The target is a lipocalin-like domain-containing protein from Algoriphagus.

Target sequence: MRFLFLLILLIDPSALLGKWTLTFAEANFNLVNSAAFKSTPKDQQDEILEVNELYLNNAYYEFKKDTVYWTDVNAKEKEVVFKKGKWMIIGDTLRIFDYDKIYTYNYLIKLNGREDELQTRMIFPNGDIARSKETYKKE

Starting binder sequence: SPNPLVSLLIMLVLEARKEYEEAKKNGASEEEIEKAKKKLLNTVKIVIVQEKILLYGDPNEEELEIEITEEEAEKAVEVLKKLLKKID

A model of the two together, with the target as the first chain:
């Protein structure tokens, strides 16, 4: 059966090793261009845009053998926060355990090794998969 | 990591709820109370719109048109309080 070779092409965790910088956040882009956002008071618009820019300019994942490092934004303090955790691949799902929060994030991922591109789509606790994606480029 | 805009939007809802409750408690004018109520309802709408965008991508403007009652906003606030404690 020709499908045996396709099964071998499941995501190799070693392909994720390295640093991946955010290049596009689809949900953020669509929110700030939405009518709902544009009808929000100007001071709230400005605060949303500030946090969004901080995220877009600083977001990355760096995968090492057992540990992942990434950034978040503290929305209240408007500061970049550096995060650390554990990661694993289960099929095409990337699972990240956040050491600070005792919490696990799950992402459906697509890795295009030829273009050094990683795409992520959040998997919610109820199993729903976000249609909006984030795109990262390998450094 | 959760999208930091989600955390911000939840905080904005909770701040708007606090302002609305304080306006009522402190005996602000009916105009000020109505303004604070409208801000709360609009801010809850933004959170719902963000969730729809995340789940469904870029739905058209008609799919994002929603009306929120005060009762629905109060239910949303209680859910968002719990969510913020988990993600913050």
């Amino acid at each position: 059966m020709r499908f045996l070779f396709l099964l071998i092409l499941l995501i190799d965790p070693s392909a994720l090793l390295g640093k991946w910088t955010l290049t596009f956040a689809e949900a953020n882009f669509n929110l700030v261009n939405s009518a709902a956002f544009k009808s929000t008071p100007k001071d709230q618009q400005d605060e949303i845009l500030e946090v969004n820019e901080l995220y877009l300019n600083n977001a990355y994942y760096e995968f090492k053998k057992d540990t992942v490092y990434w950034t978040d934004v503290n929305a209240k303090e408007k500061e970049v926060v550096f995060k650390k955790g554990k990661w694993m691949i289960i099929g095409d799902t990337l699972r990240i355990f956040d050491y600070d929060k005792i919490y696990t994030y799950n992402y459906l991922i697509k890795l295009n090794g030829r273009e050094d591109e990683l795409q992520t789509r959040m998997i919610f606790p109820n199993g729903d998969i976000a249609r909006s994606k984030e795109t990262y480029k390998k450094e | 990591s959760p999208n930091p805009l989600v955390s911000l939007l939840i905080m904005l809802v909770l701040e708007a709820r606090k302002e609305y409750e304080e306006a009522k408690k402190n005996g602000a004018s009916e105009e000020e109370i109505e303004k604070a109520k409208k801000k709360l309802l609009n801010t809850v709408k933004i959170v719902i719109v963000q969730e729809k965008i995340l789940l469904y991508g870029d739905p058209n403007e008609e799919e994002l048109e929603i009306e929120i009652t005060e009762e629905e906003a109060e239910k949303a606030v209680e859910v968002l309080k719990k969510l913020l404690k988990k993600i913050d």

None of these binders was made or assayed; the structures and the effects on binding are all computed predictions.

In the first round, the binder bearing Asn3Arg and Leu54Ile was predicted to bind more tightly than the starting design. In helix 1, position 3 traded a hydrogen bond to target Asn28 for packing against Met122, while binder Gln50 took up a bond to Asn28. In helix 2, Ile54 lost the leucine's contact with target Ala130 but still lay against Phe124 and paired its backbone with Arg131 and Ser132. The benefit could not be assigned to either mutation, and both were carried forward.

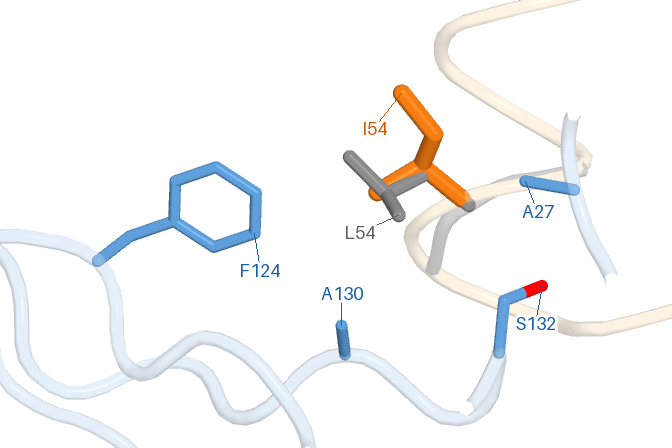
Leu54Ile beside target Ala27, Phe124, Ala130 and Ser132, with the old side chain in gray, the new one in orange and target residues in blue. Here and below, any dashes link polar atoms that lie close in one sampled model; a bond that most other predictions lack is treated as absent in the text.

Calculations indicated that Tyr56Trp with Glu61Tyr disfavored complex formation. Both replaced residues had only grazed the target. Trp56, in helix 2, now rested on target Arg131, and Tyr61, in a loop, reached Asn33 and Ser34. However, binder Pro4 lost target Val73, and binder Leu5 lost Leu31 and Ile48, so the added bulk may have come at the expense of hydrophobic packing by helix 1. The pair was discarded.

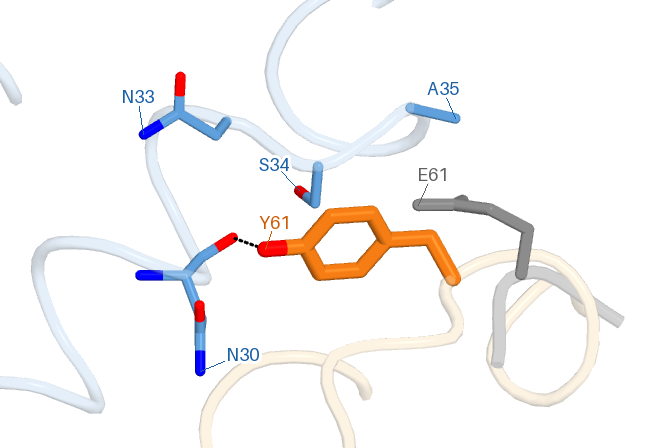
Glu61Tyr with target Asn30, Asn33, Ser34 and Ala35.

The modelled interaction between the target and the Arg3Leu/Pro4Glu variant was essentially unaffected. Leu3 touched target Met122, as the arginine had. Pro4 had sat against target Tyr55 and Val73; the glutamate kept Tyr55 and hydrogen-bonded to the Val73 backbone, but brought its negative charge close to Asp72. The new bond and the repulsion may have offset each other, and neither mutation was retained.

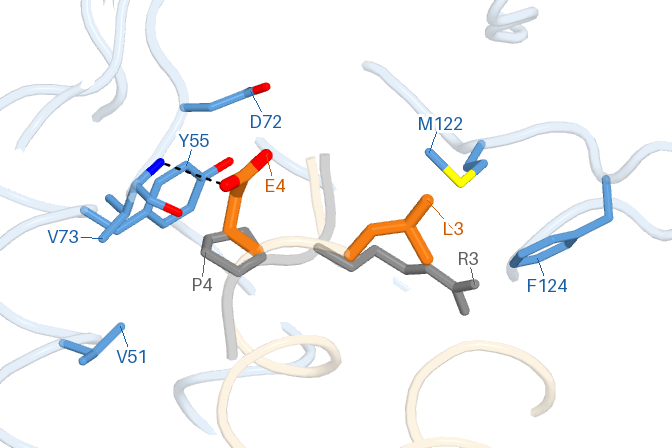
Pro4Glu and Arg3Leu among target Val51, Tyr55, Asp72, Val73, Met122 and Phe124.

With Ile53Phe, predicted target binding was enhanced. This helix 2 residue kept its contacts with target Ala27, Asn30 and Leu31 and extended to Ser34, although its backbone hydrogen bond to Ser132 disappeared. Binder Leu5 also gained target Val51 and Asn52. The broad aromatic ring probably covered this helical stretch of the target more fully than isoleucine could. Phe53 became part of the best design so far.

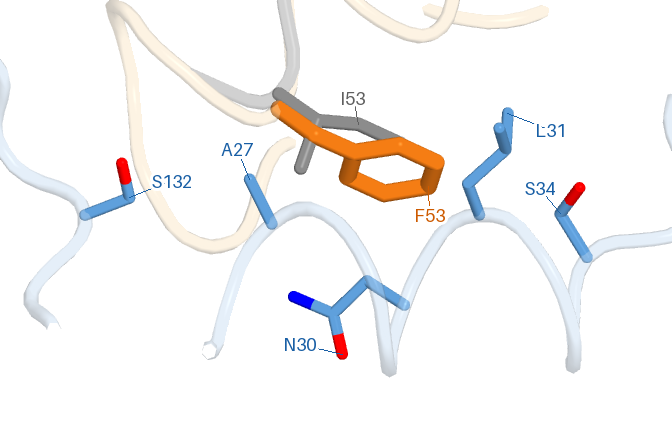
Ile53Phe against target Ala27, Asn30, Leu31, Ser34 and Ser132.

The binder carrying Met11Arg and Lys39Arg was expected to hold the target better than the best design so far. Neither position changed partners: Arg11, in helix 1, still lay against target Ala75 and Lys76, and Arg39, in helix 2, preserved the salt bridge to Asp43 and the contact with Gln44. Arginine's guanidinium group offers more ways to engage a carboxylate than lysine's amine, but the contacts themselves did not explain the gain. Both mutations were kept.

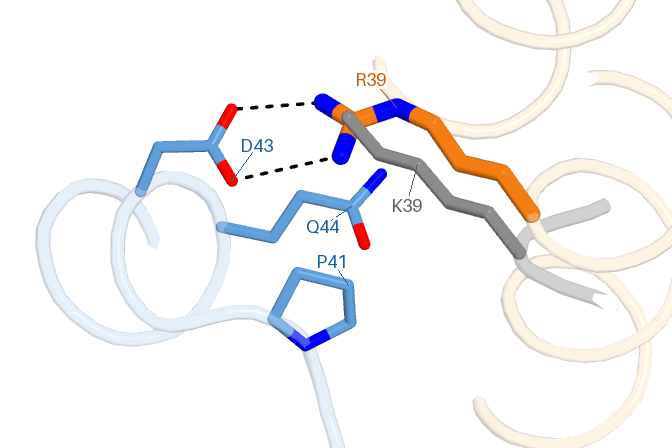
Lys39Arg near target Pro41, Asp43 and Gln44.

In the next round, Gln50Asn with Asp58Tyr was calculated to be about neutral toward complex formation. The shorter amide at helix 2 position 50 still touched target Leu31 but gave up Ala27 and the hydrogen bond to Asn28. Tyr58, in a loop, settled against target Asn30, which the aspartate had only brushed. Either these changes balanced or neither mattered much, and the pair was set aside.

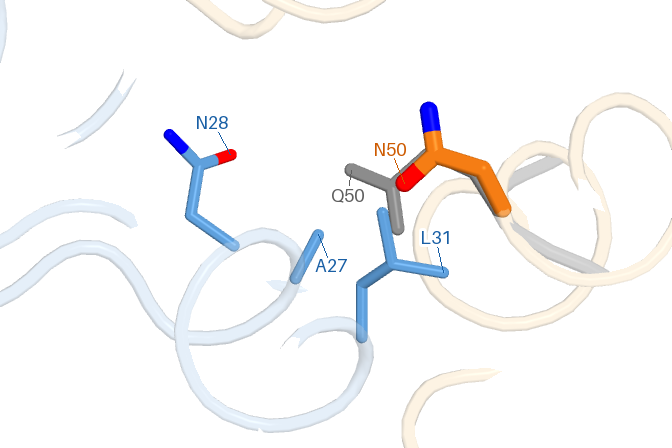
Gln50Asn with target Ala27, Asn28 and Leu31.

The predicted interaction suffered in the Leu8Val variant. From helix 1, the leucine had contacted target Glu47, Ile48, Val51 and Ala75; valine, one carbon shorter, no longer reached Ile48. A hydrogen bond from binder Thr43 to target Gln44 was also lost. The likeliest explanation was that valine underfilled a largely hydrophobic patch, and Leu8 stayed.

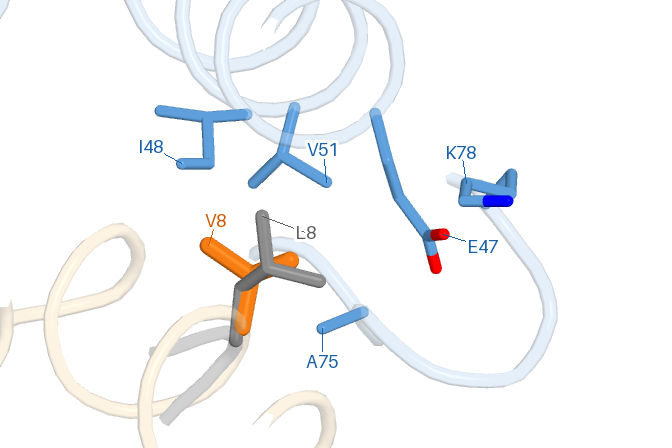
Leu8Val among target Glu47, Ile48, Val51, Ala75 and Lys78.

Asp88Glu left computed binding largely preserved and was not adopted. The binder's C-terminal residue bonded to target Lys101 through its backbone, which either acid could do. The bond from binder Thr43 to target Gln44 vanished here too, suggesting that its loss alone cost little.

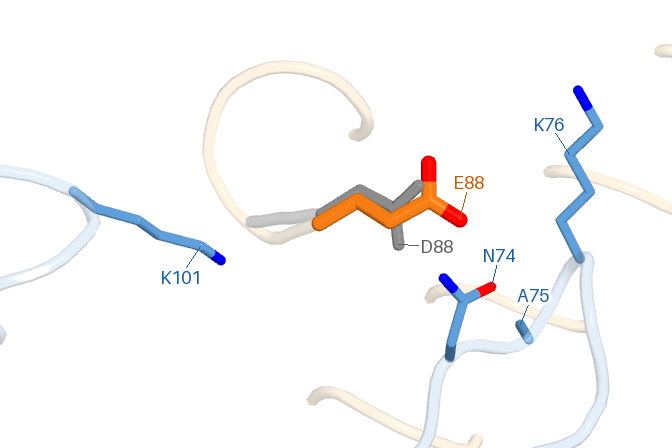
Asp88Glu with target Asn74, Ala75, Lys76 and Lys101.

A binder with Ile46Phe and Ile54Glu, both in helix 2, was predicted to bind less well than the best design so far. Phe46 added target Leu31, Phe37, Thr40 and Ile48 to the isoleucine's contact with Ala36. Glu54 touched target Ala27 and kept a backbone bond to Ser132, but lost Phe124 and the backbone-to-backbone pairing with Arg131 and Ser132. A charge at this hydrophobic position plausibly outweighed the added packing, although crowding by Phe46 could not be excluded. Both were dropped.

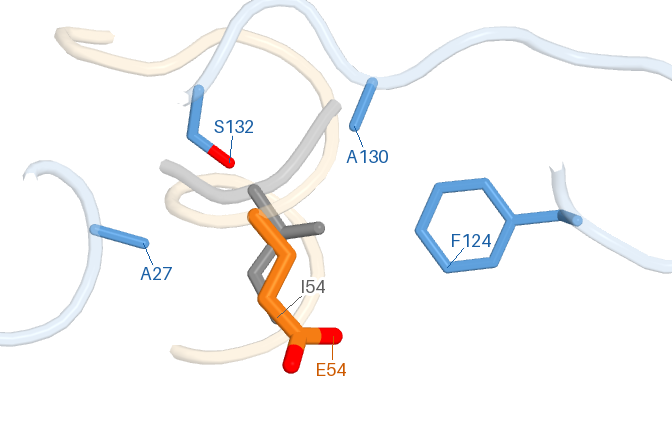
Ile54Glu beside target Ala27, Phe124, Ala130 and Ser132.

According to the calculations, Leu9Asn with Leu12Tyr made little difference to complex formation. In helix 1, Asn9 stayed against target Ile48 and added a hydrogen bond to Gln44, while Tyr12 kept Gln44 but left Ile48 to bond with Glu47. Binder Arg39 exchanged its salt bridge with target Asp43 for a hydrogen bond to Gln44 and contact with Pro41. This edge of the site seemed to accept polar alternatives without rewarding them, and the leucines remained.

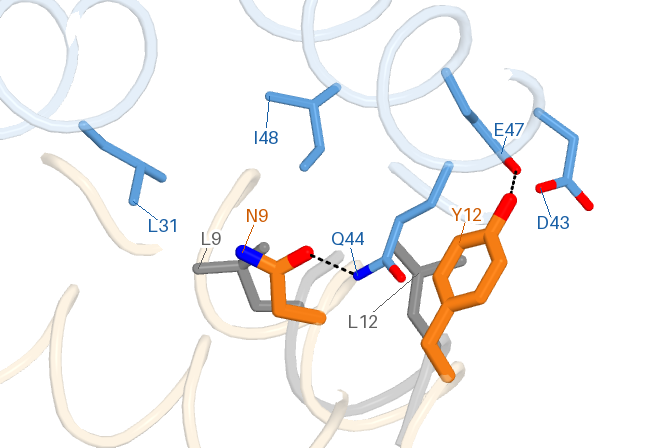
Leu12Tyr and Leu9Asn with target Leu31, Asp43, Gln44, Glu47 and Ile48.

The modelled interaction of the Arg39Lys/Phe53Ile variant suffered greatly. Lys39 made only glancing contact with target Asp43 and Gln44, with no salt bridge. Ile53 regained its backbone bond to target Ser132 but lost Ser34, while binder Gln50 lost target Ala27 and binder Ile54 lost one bond to Ser132. Weakening two separate parts of helix 2 probably accounted for the size of the drop, and both reversions were rejected.

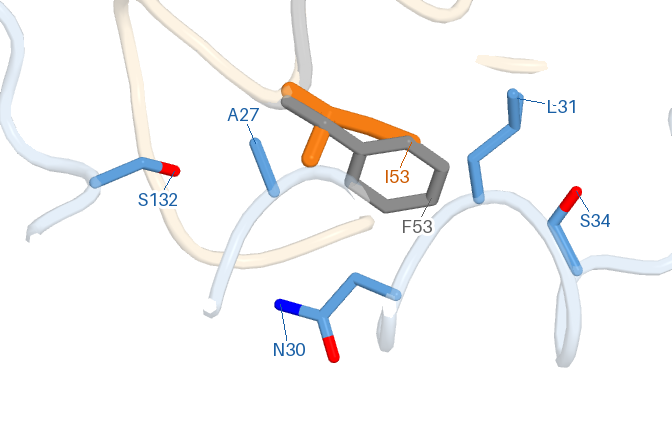
Phe53Ile beside target Ala27, Asn30, Leu31, Ser34 and Ser132.

With Ile87Lys, predicted binding was diminished. This helix 3 position had made a backbone hydrogen bond to target Lys101, whereas the lysine had no persistent target contact. A new salt bridge from binder Arg11 to target Glu47, which also put the arginine near Lys78, did not compensate. Repulsion from target Lys101 or disturbed packing within the binder may have displaced the helix end. Ile87 was retained.

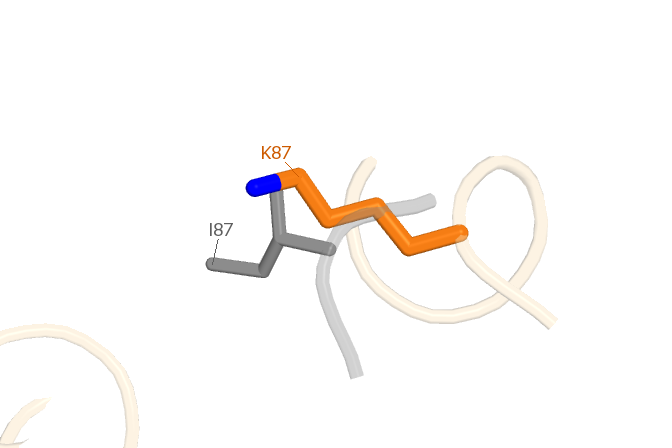
Ile87Lys, with the old binder laid onto the new pose and no target residue close enough to be drawn.

The binder bearing Arg3Asn and Phe53Ile was expected to bind more weakly than the best design so far. Position 3, which by now rested on target Tyr105, returned to its hydrogen bond with Asn28, and Ile53 again fell short of Ser34. Neither mutation was kept. The result agreed with a preference for phenylalanine, and the milder decline than with Arg39Lys/Phe53Ile hinted that Arg39 mattered more than Arg3.

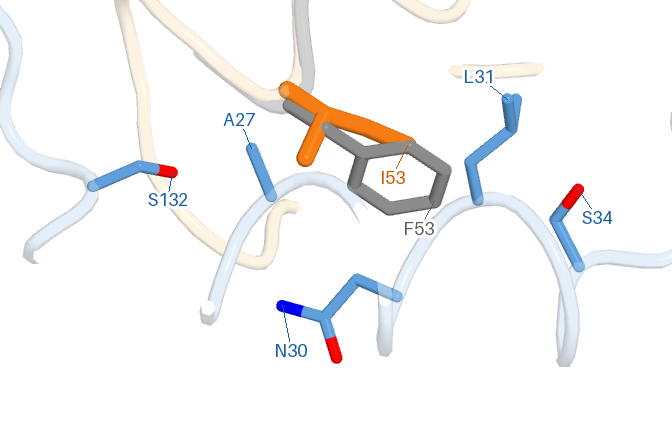
Phe53Ile with target Ala27, Asn30, Leu31, Ser34 and Ser132.

Calculations showed Leu8Ile with Ile46Leu to be roughly neutral, and the pair was not carried forward. Unlike valine, Ile8 preserved the leucine's contacts, including target Ile48, which suggested that size mattered more than branching there. Leu46 spread from target Ala36 to Leu31, Phe37 and Thr40, but the wider contact brought no evident net gain.

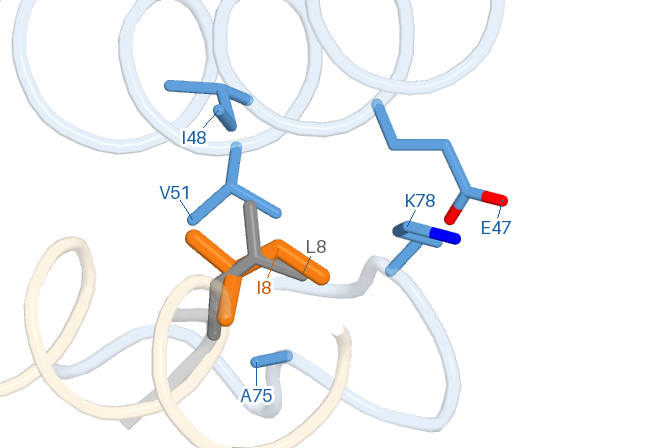
Leu8Ile among target Glu47, Ile48, Val51, Ala75 and Lys78.

The computed interaction was practically unaffected by Pro2Val. At the start of helix 1, both small nonpolar residues lay against target Met122, so the proline ring appeared dispensable. With nothing gained, Pro2 stayed.

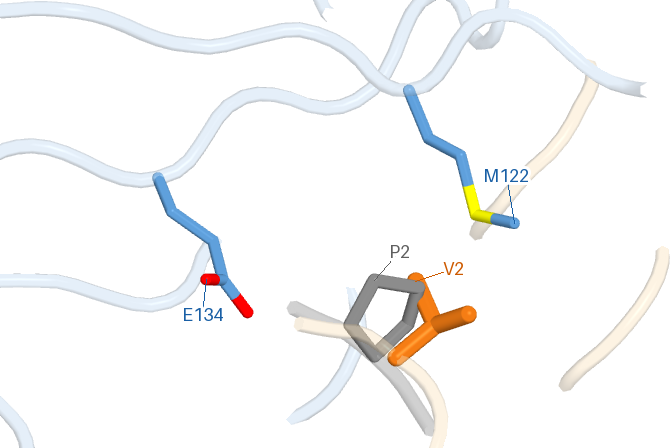
Pro2Val next to target Met122 and Glu134.

With Ser1Met, predicted binding was preserved. The N-terminal serine had made backbone hydrogen bonds to target Tyr55 and Glu134; methionine bonded to Tyr107 instead and laid its side chain against Tyr107, Met122 and Glu134. Binder Pro2 moved from target Met122 to Tyr55, Trp70 and Asp72. The terminus seemed able to adopt comparable arrangements, and the serine was kept.

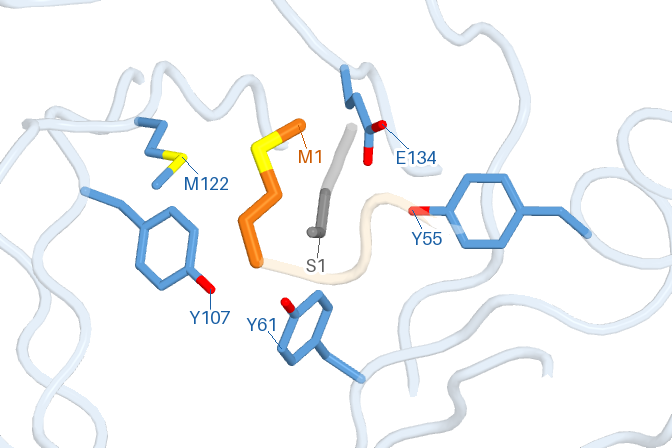
Ser1Met with target Tyr55, Tyr61, Tyr107, Met122 and Glu134.

The Glu72Asp binder was predicted to bind about as well as the best design so far. This helix 3 position had no lasting target contact with either residue, and the charge was unchanged, which probably explained the indifference. The mutation was not taken up.

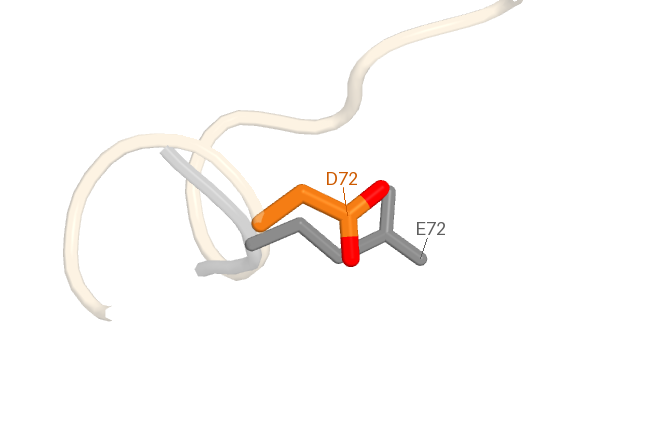
Glu72Asp, with no target residue close enough to be drawn.

Lys86Glu was calculated to be near neutral toward complex formation. The helix 3 lysine had scarcely met target Lys101, whereas Glu86 formed a backbone hydrogen bond to it and another hydrogen bond to Tyr103. Such peripheral bonds may merely replace bonds to water, and the mutation was left out.

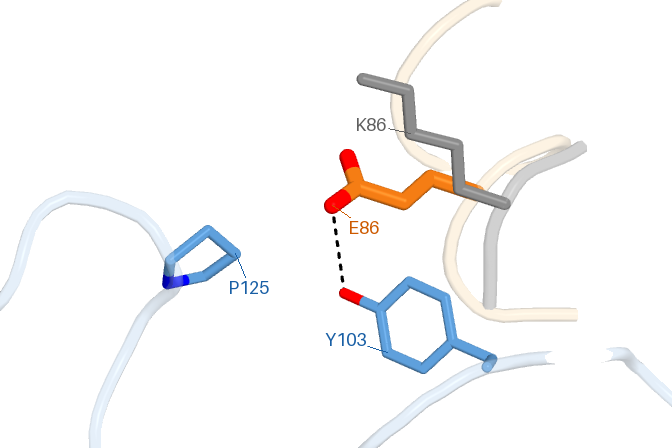
Lys86Glu near target Tyr103 and Pro125.

The predicted interaction of the Leu12Val/Gln50Glu variant suffered severely, and it was discarded. Val12 kept target Gln44 but lost Ile48, as did binder Leu5. Glu50 remained against target Ala27 and Leu31 without the hydrogen bond to Asn28. Earlier variants had tolerated losing that bond, or the contact between position 12 and Ile48. The damage therefore more likely came from a charge against nonpolar surface, the wider loss of helix 1 packing, or both.

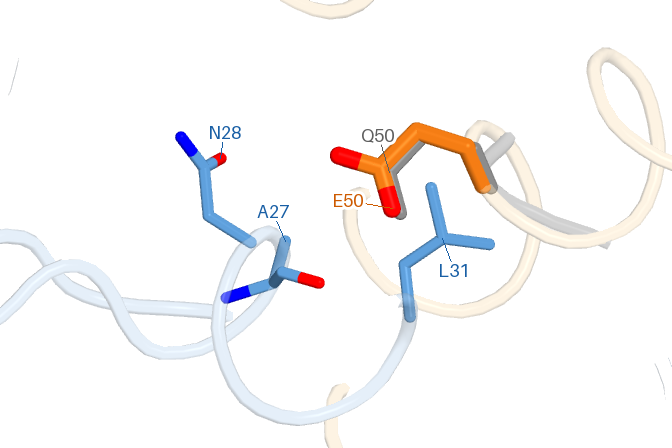
Gln50Glu beside target Ala27, Asn28 and Leu31.

The best design overall carried Asn3Arg, Met11Arg, Lys39Arg, Ile53Phe and Leu54Ile. It was predicted to bind far better than the starting design, with a confidently modelled interface.

Final binder sequence: SPRPLVSLLIRLVLEARKEYEEAKKNGASEEEIEKAKKRLLNTVKIVIVQEKFILYGDPNEEELEIEITEEEAEKAVEVLKKLLKKID

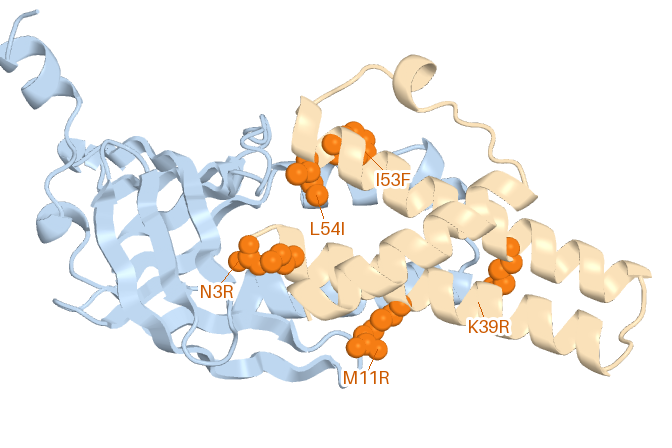
The whole final complex, with the target in pale blue, the binder in pale orange and side chains that differ from the start as orange spheres.

Taken together, the predictions favored an interface carried by the binder's first two helices. In helix 1, Leu5, Leu8, Leu9 and Leu12 gathered around target Ile48, and position 8 appeared to need a hydrophobic residue of leucine or isoleucine size. Helix 2 fared best with phenylalanine at 53 over target Ala27, Asn30, Leu31 and Ser34, the only improvement traced to a single mutation. The predictions also favored a hydrophobic residue at 54, which together with Leu55 met target Phe124 and paired with the backbone of the Arg131–Ser132 segment. An uncharged amide at 50 and arginine at 39, facing target Asp43, seemed preferable, although those inferences rested on paired mutations, as did any benefit from Arg3 and Arg11.

The predictions argued against valine at binder position 8 and lysine at 87 and, less directly, against valine at 12, acids at 50 or 54, and added aromatic bulk at 56 and 61. Extra contacts at the N-terminus or the rim brought no net predicted gain, so they were no substitute for keeping the central hydrophobic packing and backbone pairing intact.